The starting design is a 70-residue helical minibinder that lays its third helix across thiopurine S-methyltransferase from Gammaproteobacteria.

Target sequence: MEASFWHAKWEQNQIGFHLDHINPYLQRHWPELGLSGGTVFVPLCGKSLDLTWLARQGFSPVGAELDRRAVEQLFDEQGMVPTITPEPPLHRFAGAGIEVLQGDFFALTPDHLPRCDAFYDRAALIALPEQMRARYVTQLAALVPAGARGLLVTLEYPQAQLAGPPFSVPESEVQALLAPHFELELLSRQDVLADNGRFQAKGVERLEECCYRLVRR

Starting design: MTNKELARELMRNNLEDYEEYEEEVEELLEKFGKLSGDPGFPLYMALAYNAMTQEEPLEDYFKRMLKRYE

Predicted structure:
């Protein structure tokens, strides 16, 4: 593999959708849920700084992540050696006020998440092409009990201008997918194209970021 | 298109030298074939998350996944 090819590939990935800082919609809207604490499920968490932020706000975040090394790196960055408990077919990593269920998201059952007061989807739904979204939402709904409150962040842009991921998930589709399981309220819609170099570089002409409040029925 | 085919397509679209990795990609897809439900789905989610967040260059993530998976 040529070093110049590898370097160029790395740079292409660097200009994409970034989660290397606390999500501004999380900071803005999380207090509006009216929660004072509890367990927060974060599907598809990677090494997200949002888990640490939620813990600092007095919540107990529980993430889901397939890649064991990503989970190990998350805890290393906190200066912690996590406690690892088998919960077949997954493993629970715990430390620094956070937990991660390491394994296949679709293998999770309510027994792995016996408490869930809230949830936060920043990166999971928009990662999925249209044909995969319904099954994801069904699994999420099965894990989150009635009355739990959450935030969902989506993007809207002309899909023909960029293939994704992340994908454009318009409000009409959010309603169709989520309203059977959740009460849904649009909290904000903001043009964010100027702040997103990957989308600009690909010639995307408009980019809106949307945040929804969800309440599990 | 199956979710396995979508995972393969995501890798093809994000690896310029995909043809050099084709056997490794198929081995990865097979290794994840024992995951519950739909084996292409969890792999697709992991690949898509990394591509979106750029926490790790996709090629480095790919190589690490090939050497080790769970």

No experiment stands behind the structures or binding outcomes described here; all are predictions.

Along binder helix 3, F41, Y44, M45, Y49 and M52 meet a largely nonpolar surface that includes target L44, F106, L128, M132 and P165. Binder helices 1 and 4 add flanking contacts, and binder D38 and R64 form salt bridges with target R135 and D67, respectively. Substitutions always refer to the binder.

The first mutant combines L6E and R64M. In helix 1, L6 rests against target Q131 and M132, while R64 in helix 4 pairs with target D67 and lies along target R69. Predicted binding moves sharply downward, and no reliable bound arrangement emerges. Charging a nonpolar contact and removing a salt bridge could each be costly, but this pair cannot separate the two.

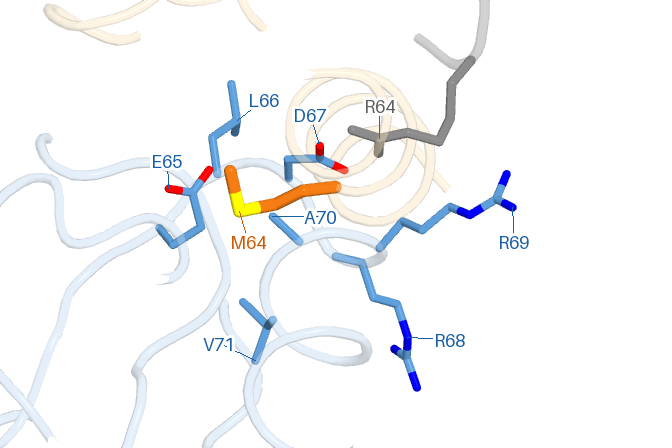
R64M, overlaid on the earlier pose near target D67 and R69, with the old side chain gray, the new one orange and target residues blue. Only one of the repeated predictions is pictured each time, with dashes for its possible hydrogen bonds; the discussion ignores those that don't recur across predictions.

F32V changes a helix 2 phenylalanine that touches target L66. The affinity prediction is a steep decline from the starting design, and the binder's placement becomes uncertain. Valine is shorter and less suited to helices, so it may lose that contact or unsettle the binder's own packing.

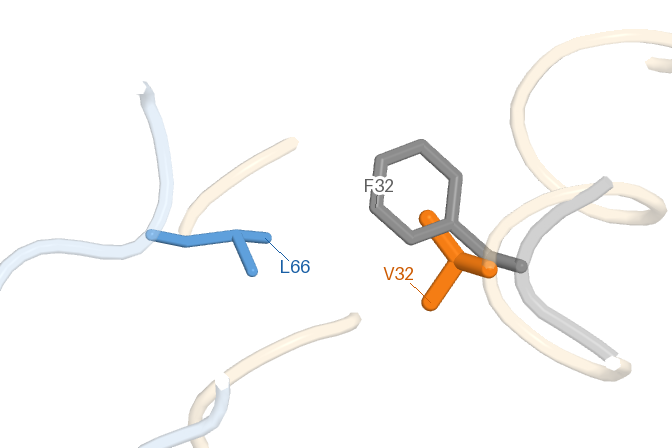
F32V, overlaid on the earlier pose beside target L66.

R64M now appears alone, replacing the partner of target D67 with an uncharged chain. Modeling suggests that the binder loses much of its affinity and has no dependable pose. This substitution therefore needs no help from L6E to do harm, and the missing salt bridge probably contributes.

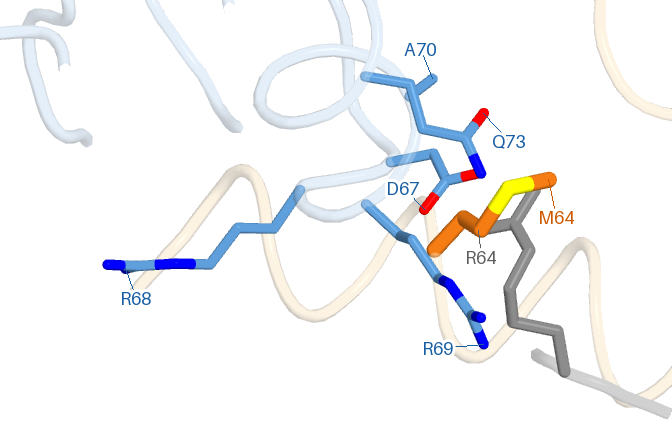
R64M, overlaid on the earlier pose near target D67, R68 and R69.

The next mutant pairs F41R with R64V, again removing the partner of target D67. F41, in helix 3, sits among target F106, L128, M132 and R135. The predicted direction for binding is downward. The binder shifts, R41 lies near the like-charged target R135, and binder D38 loses its salt bridge to that residue. V64 still touches target R69. Repulsion is a plausible cause, though neither substitution is isolated, and it is unclear why the pair costs less than R64M alone.

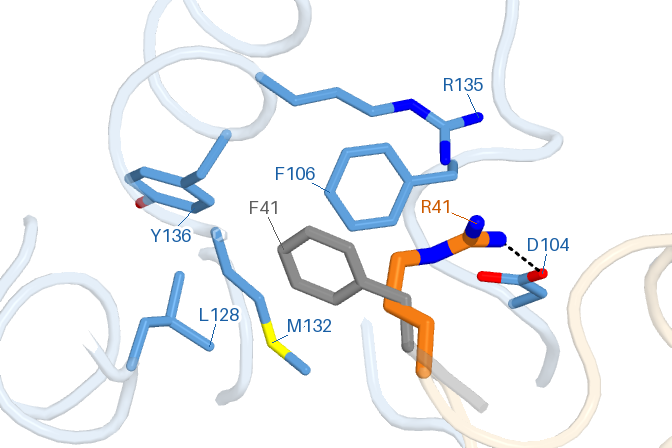
F41R among target F106, L128, M132 and R135.

E55V and P57M alter the loop after helix 3, where E55 hydrogen-bonds to the backbone of target K47 and P57 leans on target W10. Expected affinity falls far below that of the starting design, with no trustworthy pose to inspect. The lost hydrogen bond or a loop loosened without its proline could be responsible.

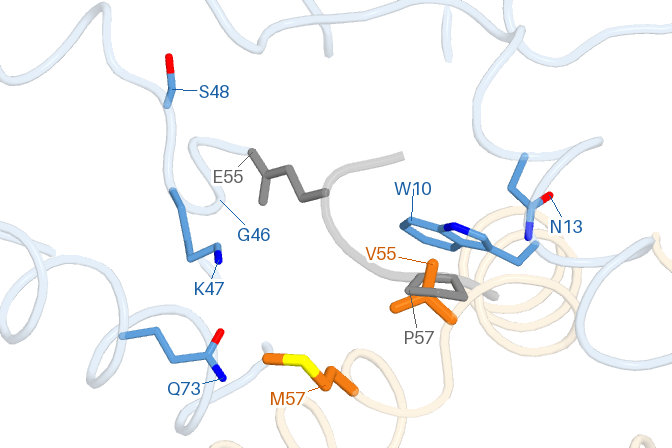
E55V and P57M, overlaid on the earlier pose near target W10 and K47.

D38A removes the carboxylate that pairs the beginning of helix 3 with target R135. In the model, the binder loses a great deal of affinity and cannot be placed with confidence. The salt bridge likely anchors this end of the helix. The starting design remains the best design so far.

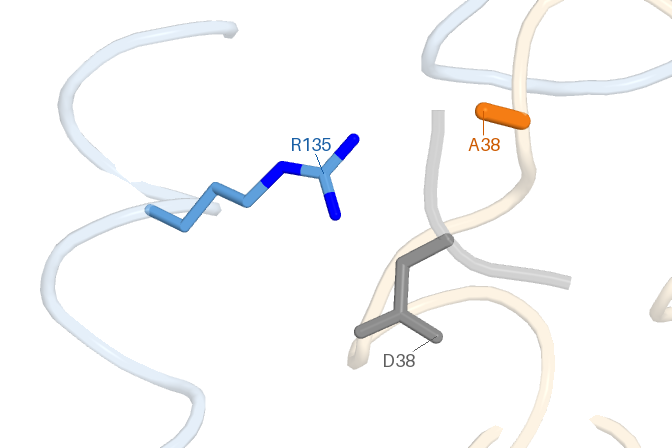
D38A, overlaid on the earlier pose beside target R135.

P39E changes the next residue in helix 3, a proline with no persistent target contact. Predicted binding moves sharply upward, and this becomes the best design so far. E39 makes no lasting contact either. Elsewhere, binder N13 reaches target A163 and binder N14 hydrogen-bonds to the backbone of target G164, while some contacts disappear, including that of binder F32 with target L66. The benefit seems indirect, perhaps arising from how helix 3 begins.

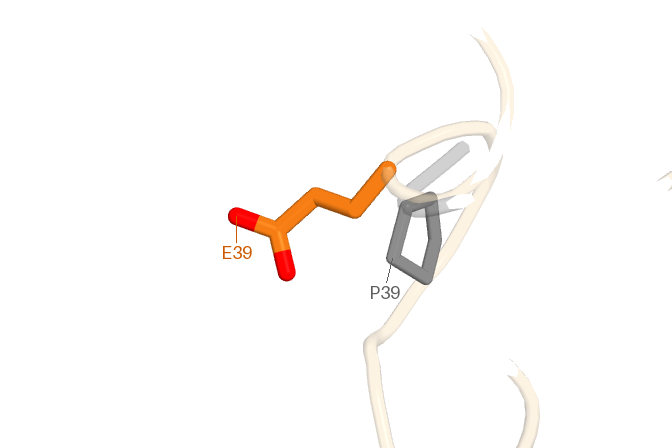
P39E, with no target residue close enough to be drawn.

With P39E carried forward, E56L replaces a loop glutamate lying near the like-charged target D67. Computed affinity drops far below that of the best design so far, and the pose is unresolved. The contacts do not explain this, since relieving repulsion would ordinarily help.

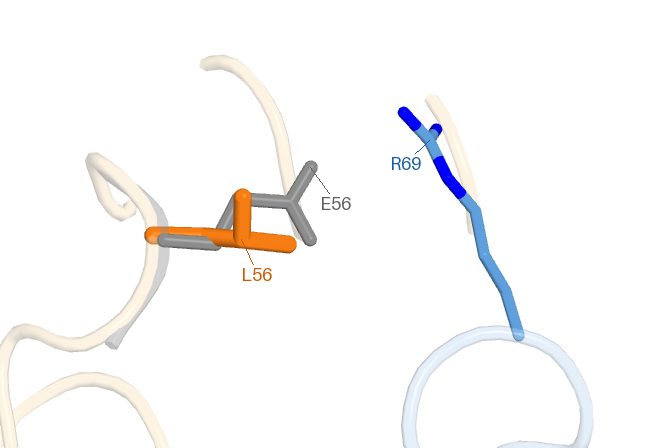
E56L, overlaid on the earlier pose near target R69.

E55D comes together with M65Q. Loop residue E55 touches target G46 and K47, hydrogen-bonding to the latter's backbone, while M65 in helix 4 grazes target L66. Modeling suggests a large loss of affinity. The binder sits differently, with D55 only brushing target W6, G197 and R198, and Q65 finding no regular partner. Aspartate's shorter reach or glutamine's polarity might be at fault.

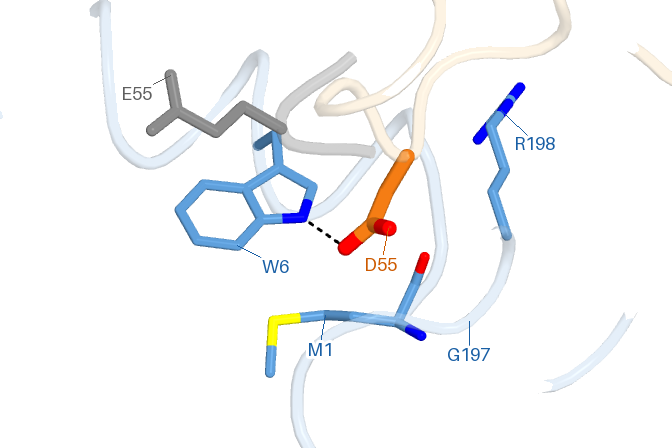
E55D near target W6, G197 and R198, with the old binder overlaid on the new pose.

The next mutant carries M52H and R68I. Late in helix 3, M52 nestles among target A123, I126, A127, P165 and P166, whereas binder R68 in helix 4 has no stable contact. The binding prediction points steeply downward, and no convincing pose appears. Polar histidine may suit this greasy patch poorly, although R68I could share the blame.

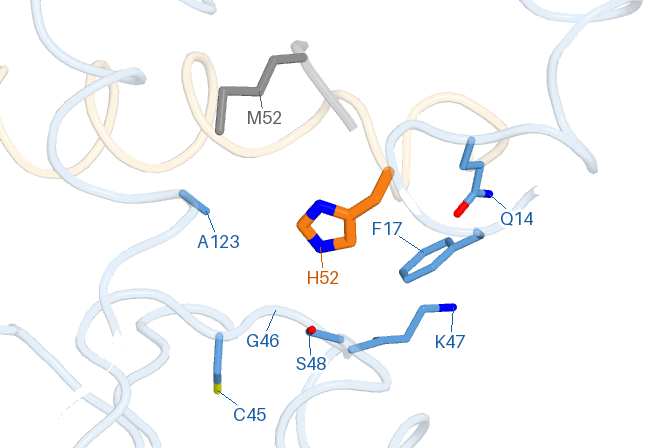
M52H, overlaid on the earlier pose near target F17 and A123.

E59V replaces a helix 4 glutamate that has no sustained target contact in the best design so far. Predicted affinity improves, and E59V is kept alongside P39E. Valine does not engage the target either, so the contacts leave this gain unexplained.

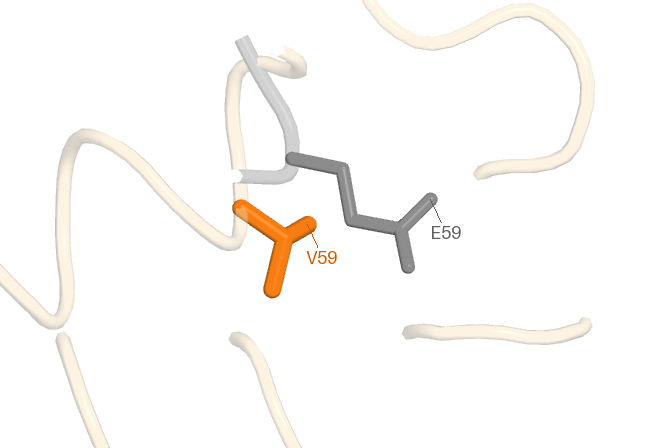
E59V, with no target residue within drawing range.

M52Y puts a phenol where methionine now touches target F17, A123, A127, P165 and P166. The modeled binder loses affinity. Tyrosine keeps those neighbors, adds target I126 and hydrogen-bonds to the backbone of target A123. Extra contacts need not mean a better fit: burying the hydroxyl may cost more than its bond returns.

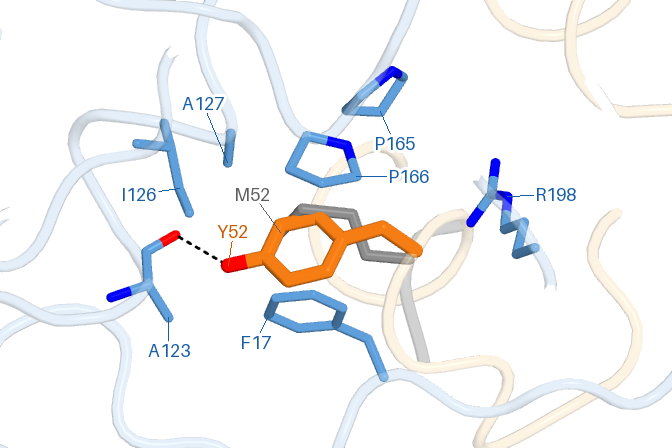
M52Y among target F17, A123, I126, P165 and P166.

F41L exchanges the ring lying against target F106, L128, M132 and R135 for a smaller hydrophobic group. Predicted binding shows essentially no movement, so F41 stays. Leucine keeps all of these neighbors except target L128, suggesting that an aromatic ring is optional here.

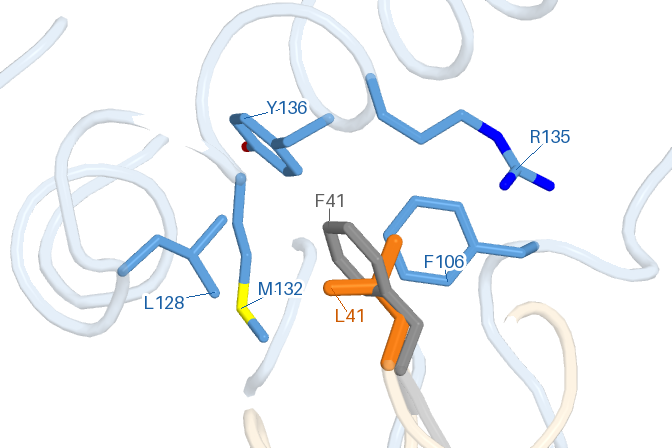
F41L beside target F106, L128, M132 and R135.

L15V and P42T are made together. L15 is a loop residue without a regular target partner, and P42 in helix 3 touches target D104 and F106. Computed affinity improves on the best design so far, and both are carried forward. T42 meets target L66 and hydrogen-bonds to target D104 and the backbone of target F105, while V15 remains out of steady contact. Threonine's hydroxyl offers bonds that proline cannot, a plausible explanation, but no mutant separates the two substitutions.

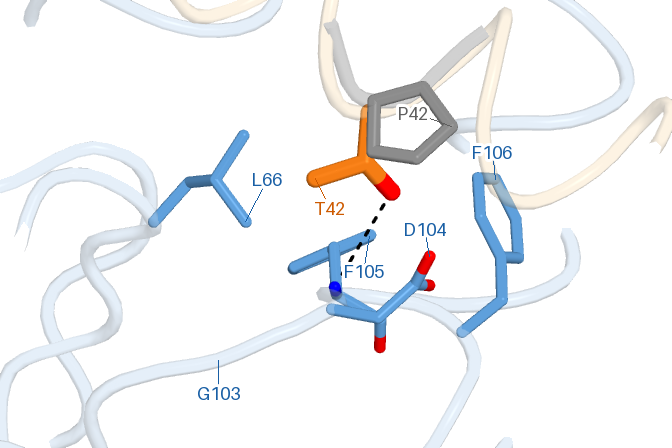
P42T beside target L66, D104, F105 and F106.

F41M replaces the phenylalanine again, which now touches target Y136 as well as F106, L128, M132 and R135. Modeling suggests that the binder retains about the same affinity, and F41 is kept. Methionine holds on to target F106, M132 and R135, apparently enough nonpolar coverage, as with leucine.

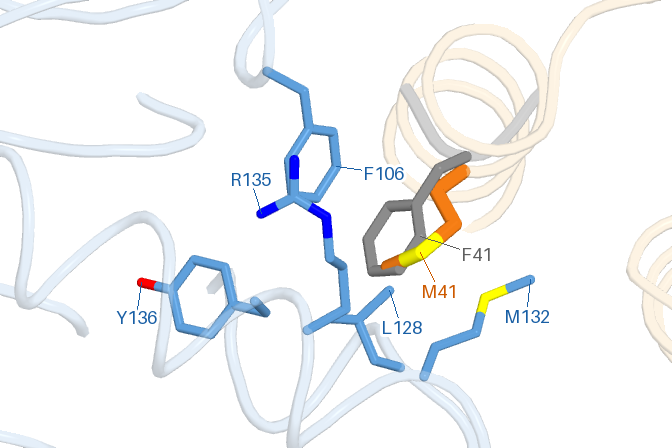
F41M among target F106, M132, R135 and Y136.

M52W brings a bulky indole to the position contacting target A127, P165 and P166. Predicted binding stays level, and M52 remains. Tryptophan keeps both prolines as neighbors and trades target A127 for F17, A123 and I126. Size alone is thus unlikely to explain the tyrosine result, and this patch may simply prefer a broad nonpolar surface.

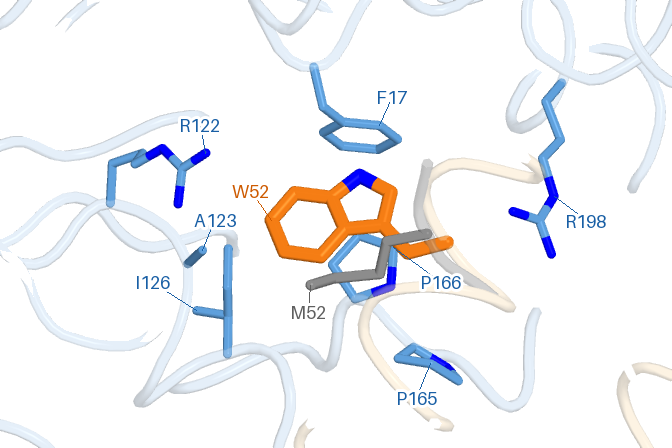
M52W among target F17, A123, I126, P165 and P166.

D17E lengthens an acidic loop residue that has no consistent target contact. Expected affinity hardly departs from that of the best design so far, and the substitution is not kept. E17 has the same charge and likewise lacks a partner, which probably explains the indifference.

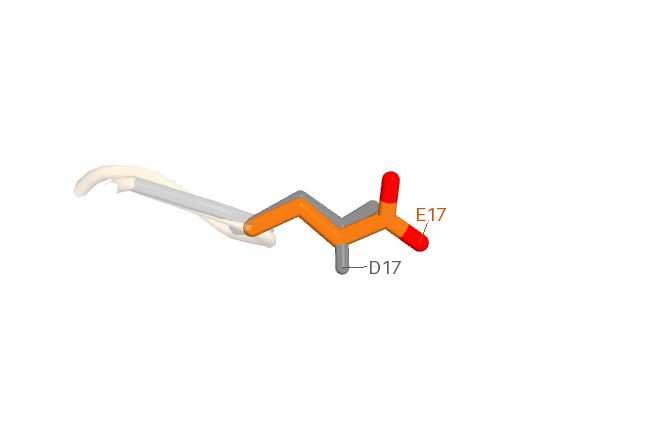
D17E, with no target residue near enough to show.

The best design overall carries L15V, P39E, P42T and E59V. It is predicted to bind far better than the starting design, and its interface is modeled with confidence.

Final design: MTNKELARELMRNNVEDYEEYEEEVEELLEKFGKLSGDEGFTLYMALAYNAMTQEEPLVDYFKRMLKRYE

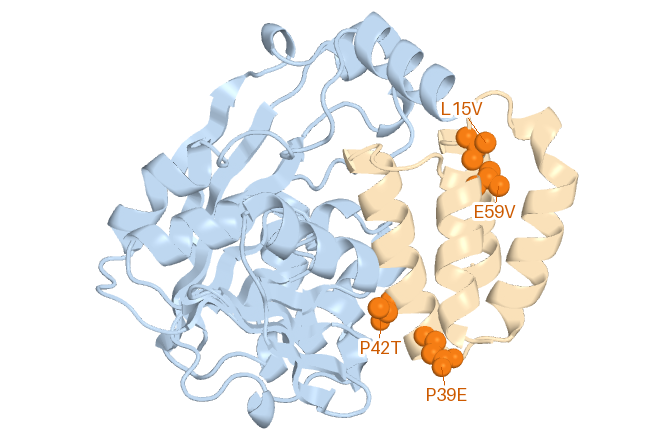
The final complex, with the target pale blue, the binder pale orange and the side chains that differ from the start as orange spheres.

Against this target, the predictions favor a hydrophobic face on binder helix 3, built from F41, Y44, M45, A48, Y49 and M52. Position 41 accepts phenylalanine, leucine or methionine, and position 52 accepts methionine or tryptophan. Around that face, they favor binder D38 opposite target R135, binder R64 opposite target D67 and binder E55 near target K47. Binder T42, tested only with V15, supplies hydrogen bonds at target D104 and F105. Binder E39 and V59 are favored without steady contact.

The predictions argue against alanine at binder position 38, methionine at 64, tyrosine at 52, valine at 32 and leucine at 56. On the weaker evidence of paired substitutions, they also discourage a positive charge at 41, histidine at 52 and replacing the glutamate at 55.